Side-chain replacements in a nanobody against a Xanthomonas DUF968 protein

An alanine on a helix lay at the heart of the modelled site on the target, a DUF968 domain-containing protein from Xanthomonas. Its side chain is only a methyl group, so a partner can come close to the backbone. The binder was a nanobody (VHH) of 116 residues.

Target sequence: MRHSTGTPTAEEVARFELSKEGPCMACVVRMAAGLLPQHLVVVGCDYNHCKSGNRRRGHLLGYALCVWHHRAHPMPRQTTSSTRDRYGPSLMDGSALFHGTYGSDDELIALQTEWIERQLVMA

Starting nanobody: QLQLVESGGGLVQAGGSMRLSCAASGTSRLLSMGWHRQAPGKQRELVAKIVLKRTYYDDSVKGRFTISRDNTKNTVYLQMNSLKVEDTAVYYCAAIPMRDPNPEYWGQGTQVTVSS

In silico complex, binder last:
Amino acid sequence: MRHSTGTPTAEEVARFELSKEGPCMACVVRMAAGLLPQHLVVVGCDYNHCKSGNRRRGHLLGYALCVWHHRAHPMPRQTTSSTRDRYGPSLMDGSALFHGTYGSDDELIALQTEWIERQLVMA
Amino acid sequence: QLQLVESGGGLVQAGGSMRLSCAASGTSRLLSMGWHRQAPGKQRELVAKIVLKRTYYDDSVKGRFTISRDNTKNTVYLQMNSLKVEDTAVYYCAAIPMRDPNPEYWGQGTQVTVSS
């Protein structure tokens, strides 16, 4: 009971696993803005871990991002430029631009949480 | 169920101002709320929307219309200034829930008529 070296809880593991199998939160925001067709929303993602100041808050403070939005890895058979035109800026294009485009970490965490809760109700 | 109720439409002279309101009833947290309009004989077109805290405007209304949102009331507003006869249309509220971001939900619309 005394060890606290960052082992995630069962709830944190479940969030991490469910998030990575679902849609990219930046893609969902871009779709809602009318800038990305629904069928292009990427499913199957990285998990973007968020911090509060200098402290880690574990896996509950994060959301899914596709490989483009997270790491600026271009879509198959597309250039970096054409991927950016279609999918918007990546987090690697700058944190201020990314959050100005898609929302704050808190907003994207909330969106991810709502998606997870829908999956649990439907399961 | 998400239900949207518009209010605030009516008749106004060109150059005037009008404020539309749309209240969302139901328990869903909303990813977006916004306004579209449809003039007689035309297709419905986007006017303005808020996605999370980011605003988007059609070029024809930039600088004249302002969209805002009161999340505590699940209400979106459209302040329309410097109105033109071309702004005459039925204005529809639209919203997207966070839990089910497709499809959009629509209100029944409110008529805005701008006379010269």
């Amino acid at each position: 009971m005394r060890h606290s070296t960052g082992t995630p809880t069962a709830e944190e593991v479940a969030r991490f696993e469910l998030s990575k199998e679902g849609p990219c939160m930046a893609c969902v925001v871009r779709m809602a803005a009318g800038l990305l067709p629904q069928h292009l929303v990427v499913v199957g993602c990285d998990y973007n871990h968020c911090k509060s100041g200098n402290r880690r808050r574990g896996h509950l403070l994060g959301y899914a991002l596709c490989v483009w939005h997270h790491r600026a890895h271009p879509m198959p058979r597309q250039t970096t430029s054409s991927t950016r035109d279609r999918y918007g800026p990546s987090l690697m294009d700058g944190s201020a631009l990314f959050h100005g485009t898609y929302g704050s970490d808190d907003e994207l965490i909330a969106l991810q949480t709502e998606w997870i809760e829908r999956q649990l109700v439907m399961a | 169920q998400l239900q949207l109720v518009e209010s605030g439409g009516g008749l106004v002279q060109a150059g005037g101002s009008m404020r539309l309101s749309c209240a969302a009833s139901g328990t869903s947290r909303l990813l977006s709320m916004g306004w579209h309009r449809q003039a007689p004989g035309k297709q419905r077109e986007l006017v303005a929307k808020i996605v999370l805290k980011r605003t988007y405007y059609d070029d024809s209304v930039k600088g004249r219309f302002t969209i805002s949102r009161d999340n505590t009331k699940n209400t979106v507003y459209l302040q329309m200034n410097s109105l033109k006869v071309e702004d005459t249309a039925v204005y529809y509220c639209a919203a997207i829930p966070m839990r089910d971001p497709n499809p959009e939900y629509w209100g029944q619309g409110t008529q805005v008529t701008v006379s010269s």

Numbering is sequential along each chain and follows no antibody scheme. The alanine, target A32, was touched by all three of the nanobody's binding loops, CDR1, CDR2 and CDR3. Structures and outcomes alike came from computational prediction and scoring, with nothing measured in a laboratory. Each variant was built from and compared with the baseline, the best design up to that point.

1. L31F replaced a CDR1 leucine that rested against target A32 and L111. The variant was far inferior by the score and was set aside. It could not be placed on the target with confidence, perhaps because a rigid aromatic ring did not fit the space that held leucine.

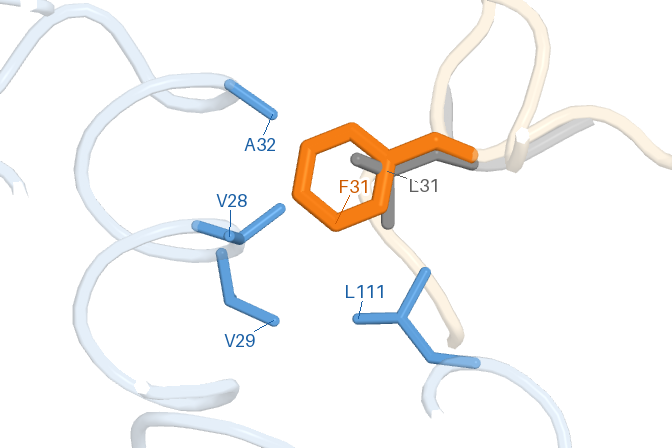
L31F laid onto the baseline pose, with the old side chain gray, the new one orange, and target V28, V29, A32 and L111 blue. Each close-up shows one of several predicted models, with close polar atoms joined by dashes; a bond that most other predictions lack is treated as absent in the text.

2. In CDR3, N102T altered an asparagine that touched target Q38 and hydrogen-bonded to it. The replacement was predicted to be beneficial and entered the baseline. Threonine stayed against Q38 without the hydrogen bond, so its compact, branched shape may have mattered more than that bond.

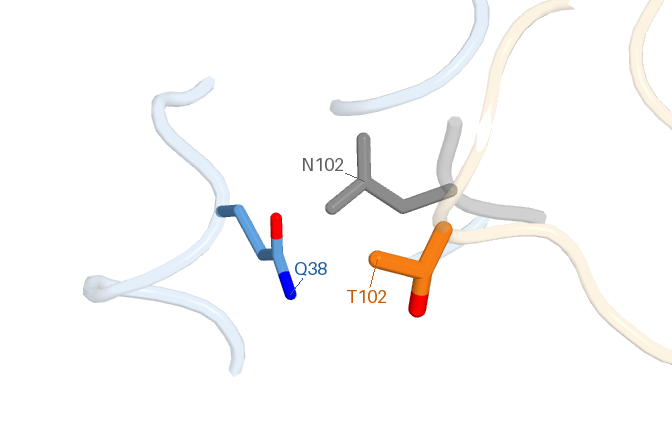
N102T beside target Q38.

3. R29F exchanged the CDR1 arginine lying against target E114 for phenylalanine. It was predicted to be very harmful, and arginine stayed. No reliable pose emerged. A flexible, positive side chain probably suits the neighboring glutamate better than a nonpolar ring does.

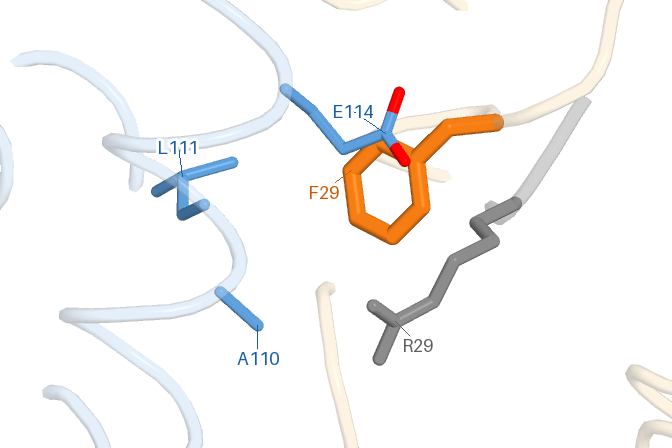
R29F with target A110, L111 and E114.

4. The CDR3 methionine that spanned target L111 and E114 became histidine in M98H. This was predicted to be strongly deleterious and was not kept. The binding geometry was uncertain, but a shorter, polar ring plausibly covers the target leucine less well than a pliable, hydrophobic chain.

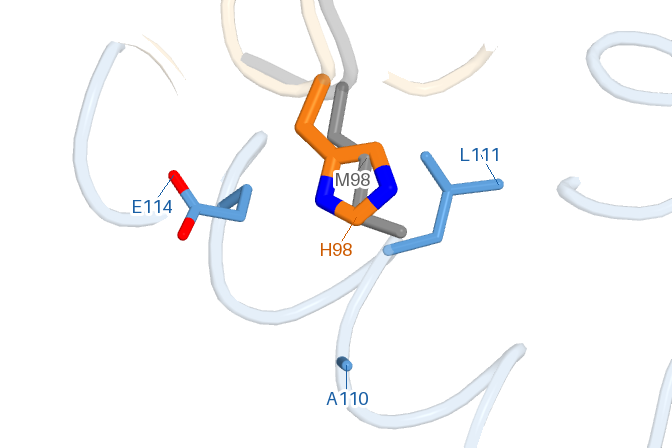
M98H near target A110, L111 and E114.

5. L31N put asparagine at the CDR1 contact with target A32 and L111. By the score it was much inferior, so leucine remained. The complex had no dependable arrangement. Taken with L31F, this suggested that the position needs both hydrophobic character and a shape like leucine's.

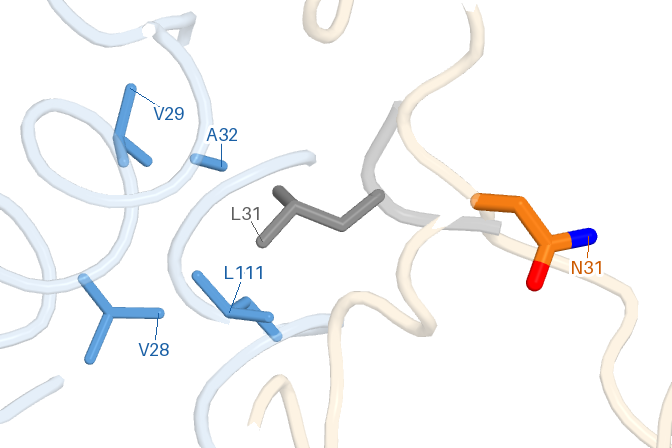
L31N superimposed on the baseline pose, with target V28, V29, A32 and L111.

6. L52M lengthened a CDR2 side chain that touched target E107. The change was predicted to be harmful and was dropped. Methionine kept that contact and also reached target L111, so the contacts did not explain the decline.

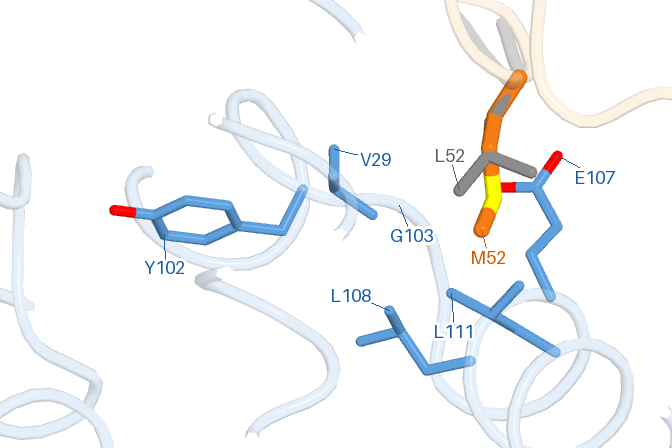
L52M among target V29, Y102, E107, L108 and L111.

7. R54N shortened a CDR2 arginine that lay against target G100 and T101 and hydrogen-bonded to the G100 backbone. Superior by the score, this variant became the baseline. Asparagine formed hydrogen bonds to the backbone of both target residues. A short amide can probably reach these groups while giving up less freedom of motion than arginine.

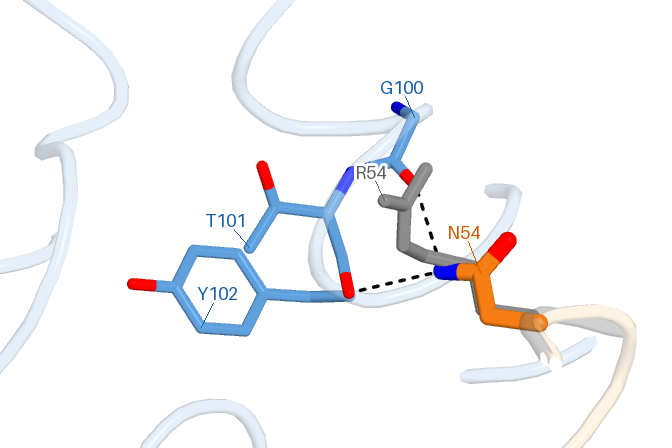
R54N facing target G100, T101 and Y102.

8. T55A trimmed a CDR2 threonine that had no consistent contact with the target. It was predicted to be neutral, and the baseline kept threonine. Alanine likewise found no lasting partner, which may be why the exchange mattered little.

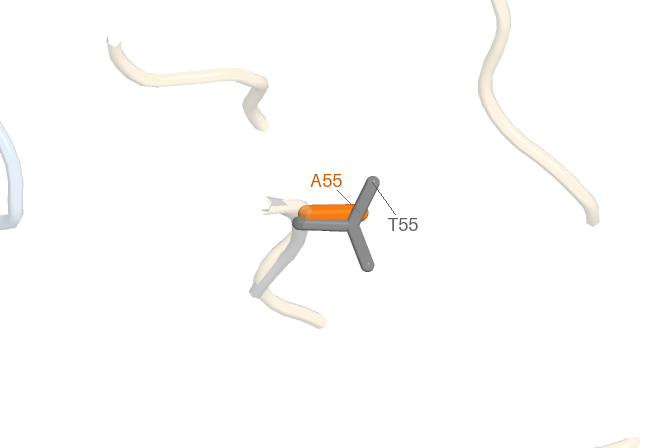
T55A, with no target residue near enough to be drawn.

9. In V51M, methionine replaced the CDR2 valine seated on target A32 and A33. The predicted effect was severely deleterious, and valine was retained. No trustworthy pose was obtained. These small alanines presumably let the loop approach so closely that a longer side chain had no room.

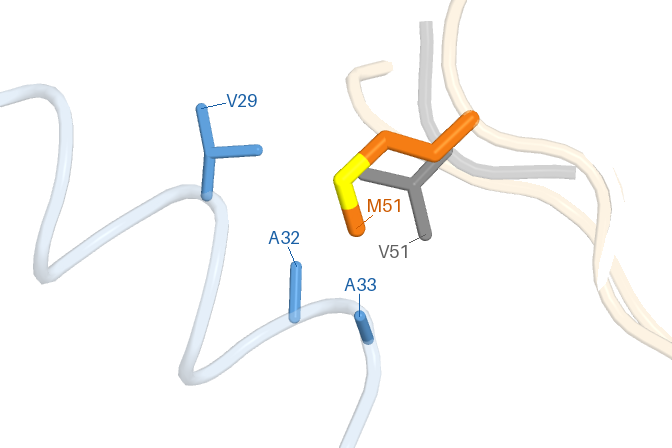
V51M overlaid on the baseline pose, beside target V29, A32 and A33.

10. R99A removed a CDR3 arginine that touched target E114 and R118 and formed salt bridges with target E114 and E117. The replacement was predicted to be harmless but offered no gain and was not adopted. Alanine still touched E114 and R118. The lost salt bridges may have contributed little overall, as often happens when water competes for charged groups.

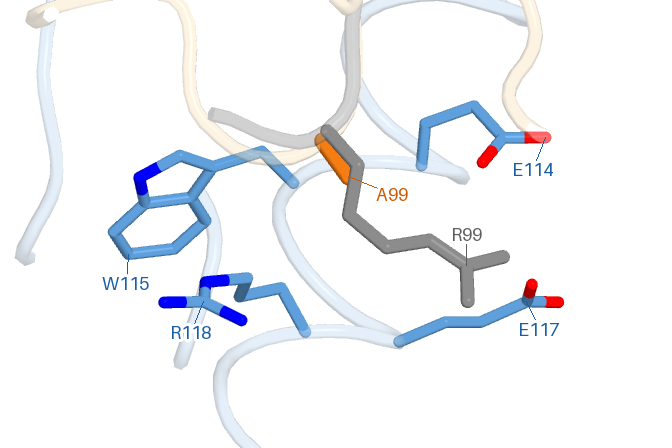
R99A with target E114, W115, E117 and R118.

11. P97S changed a CDR3 proline that made no persistent target contact. It was predicted to be helpful and was carried forward. Serine did not engage the target steadily either, and binder T102 lost a contact it had made with target M31 in the preceding baseline. The contacts did not account for the gain, though releasing proline's backbone constraint may have let the loop settle better.

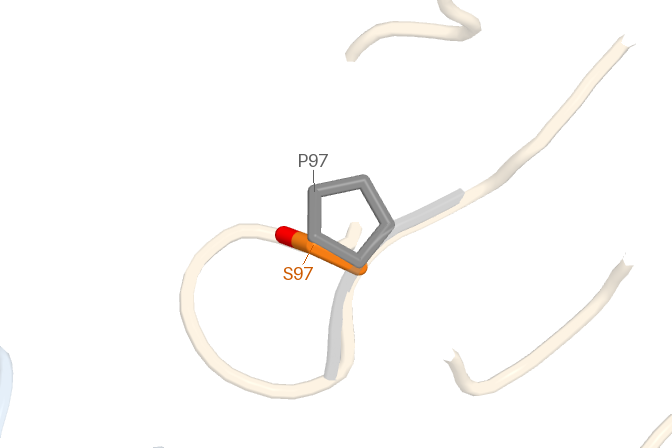
P97S, with no target residue within drawing distance.

12. R99K put lysine in place of the CDR3 arginine that paired with target E114 and E117 and leaned on target R118. The variant was inferior by the score and was discarded. Lysine touched only E114 and formed no salt bridge. Since alanine had been tolerated, albeit in an earlier baseline, the missing bridges alone were an unlikely cause.

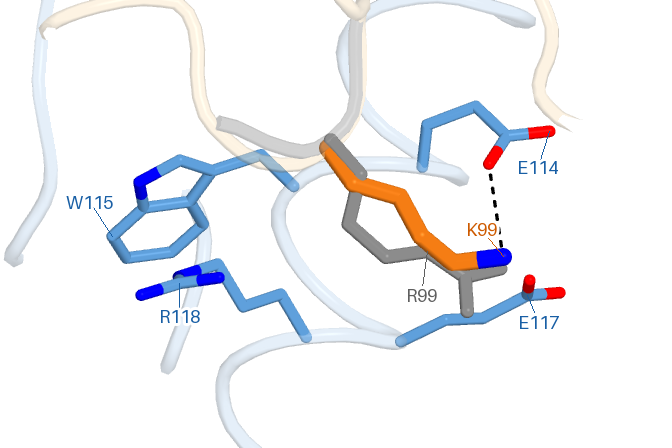
R99K alongside target E114, W115, E117 and R118.

13. N54L substituted leucine for the CDR2 asparagine bonded to the backbone of target G100 and T101. A large harmful effect was predicted, and asparagine stayed. Leucine lay against target T101 and Y102 without those hydrogen bonds, while binder T102 lost touch with target Q38. Arginine and asparagine can both donate side-chain hydrogen bonds, and leucine's inability to do so was the likely problem.

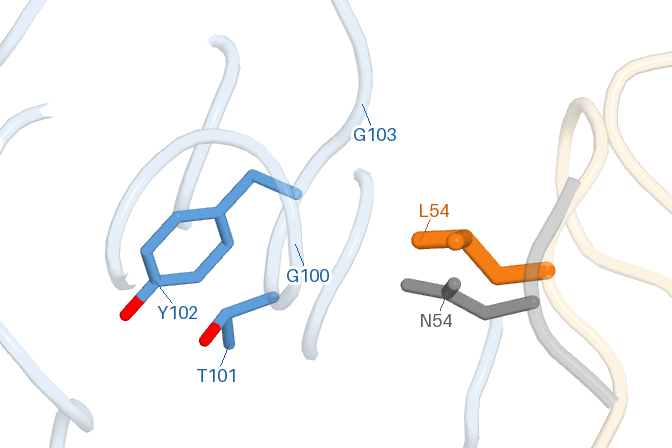
N54L next to target G100, T101, Y102 and G103.

14. V51Y introduced tyrosine where the CDR2 valine met target A32 and A33. It scored as greatly inferior, leaving the baseline unchanged. As with methionine here, the nanobody's placement was unresolved, which again pointed to a space too tight for a large side chain.

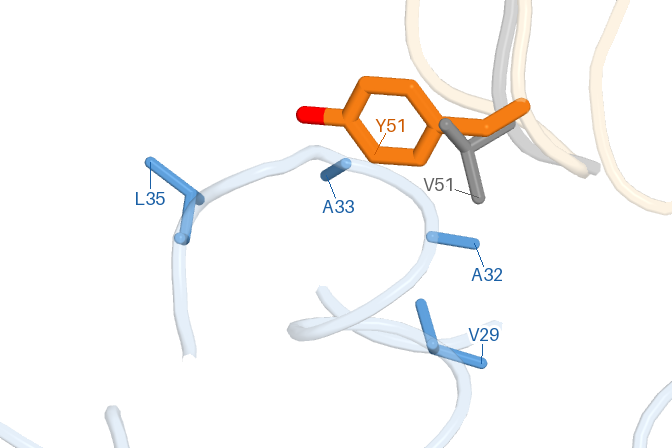
V51Y with target V29, A32, A33 and L35.

15. R99H placed histidine at the CDR3 position where arginine engaged target E114, E117 and R118. It was predicted to be deleterious and was not retained. Histidine touched E117 and R118 but left E114 and made no salt bridge. Like lysine, it may have brought polar bulk without a compensating charge pair, a cost that alanine would avoid.

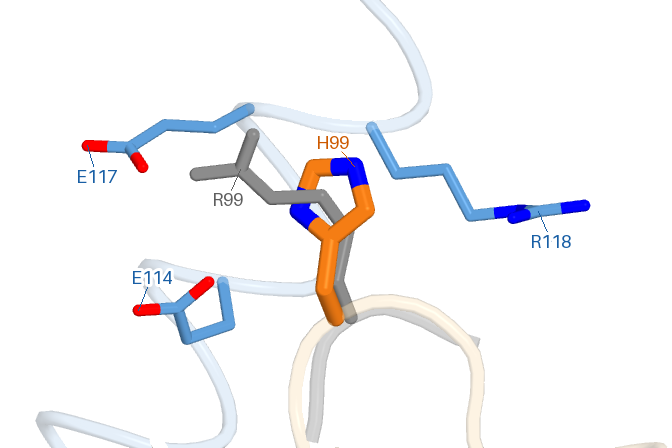
R99H near target E114, E117 and R118.

16. T102L swapped the CDR3 threonine resting on target Q38 for leucine. This was predicted to be highly deleterious, so threonine was kept. Leucine left Q38 for target V28 and M31. Elsewhere, binder V51 gained contact with target V29, and binder D100 with target W115. However, binder L52 parted from target E107, and binder R99 lost its packing and salt bridge with target E114. The larger hydrophobic side chain may have drawn the nanobody into a less favorable position.

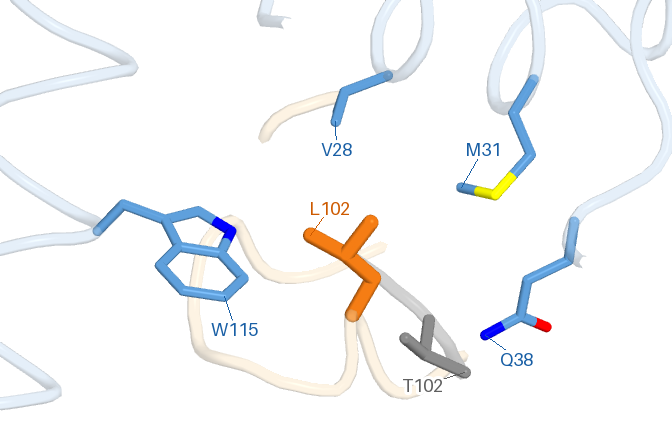
T102L among target V28, M31, Q38 and W115.

The best design overall was N102T+R54N+P97S. It was far superior to the start by the score, and its interface was predicted with confidence.

Final nanobody: QLQLVESGGGLVQAGGSMRLSCAASGTSRLLSMGWHRQAPGKQRELVAKIVLKNTYYDDSVKGRFTISRDNTKNTVYLQMNSLKVEDTAVYYCAAISMRDPTPEYWGQGTQVTVSS

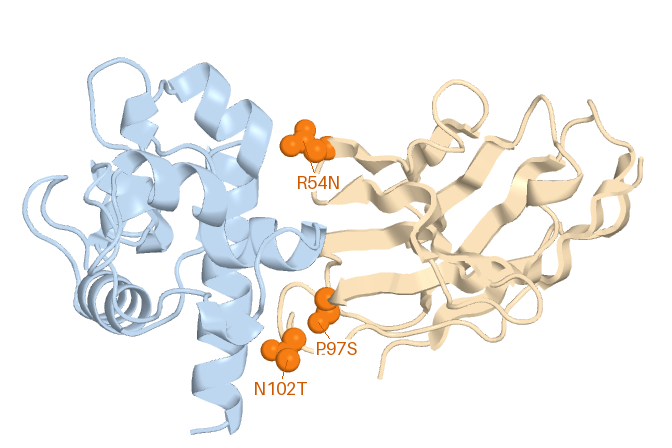
The whole final complex, with the target pale blue, the binder pale orange and the side chains from N102T+R54N+P97S as orange spheres.

The predictions favored a close hydrophobic fit over target A32, A33 and L111, supplied by leucine at binder position 31, a small valine at 51 and a flexible methionine at 98. Binder K49, Y56 and I96 also met this patch but were never varied. Around it, short polar side chains did best: asparagine at binder position 54 to bond with the backbone of target G100 and T101, and threonine at binder position 102 to rest on target Q38. Within CDR3, serine was preferred to proline at 97.

Along the target's charged helix, the favored design set binder R29 against target E114 and binder L52 against target E107. Salt bridges joined binder K53 to target E107 and binder D100 to target R118, although their importance was untested. Binder position 99 accepted arginine or alanine. In the binder, the predictions argued against added bulk at 51, phenylalanine at 29 or 31, polar replacements at 31 or 98, methionine at 52, leucine at 54 or 102, and lysine or histidine at 99.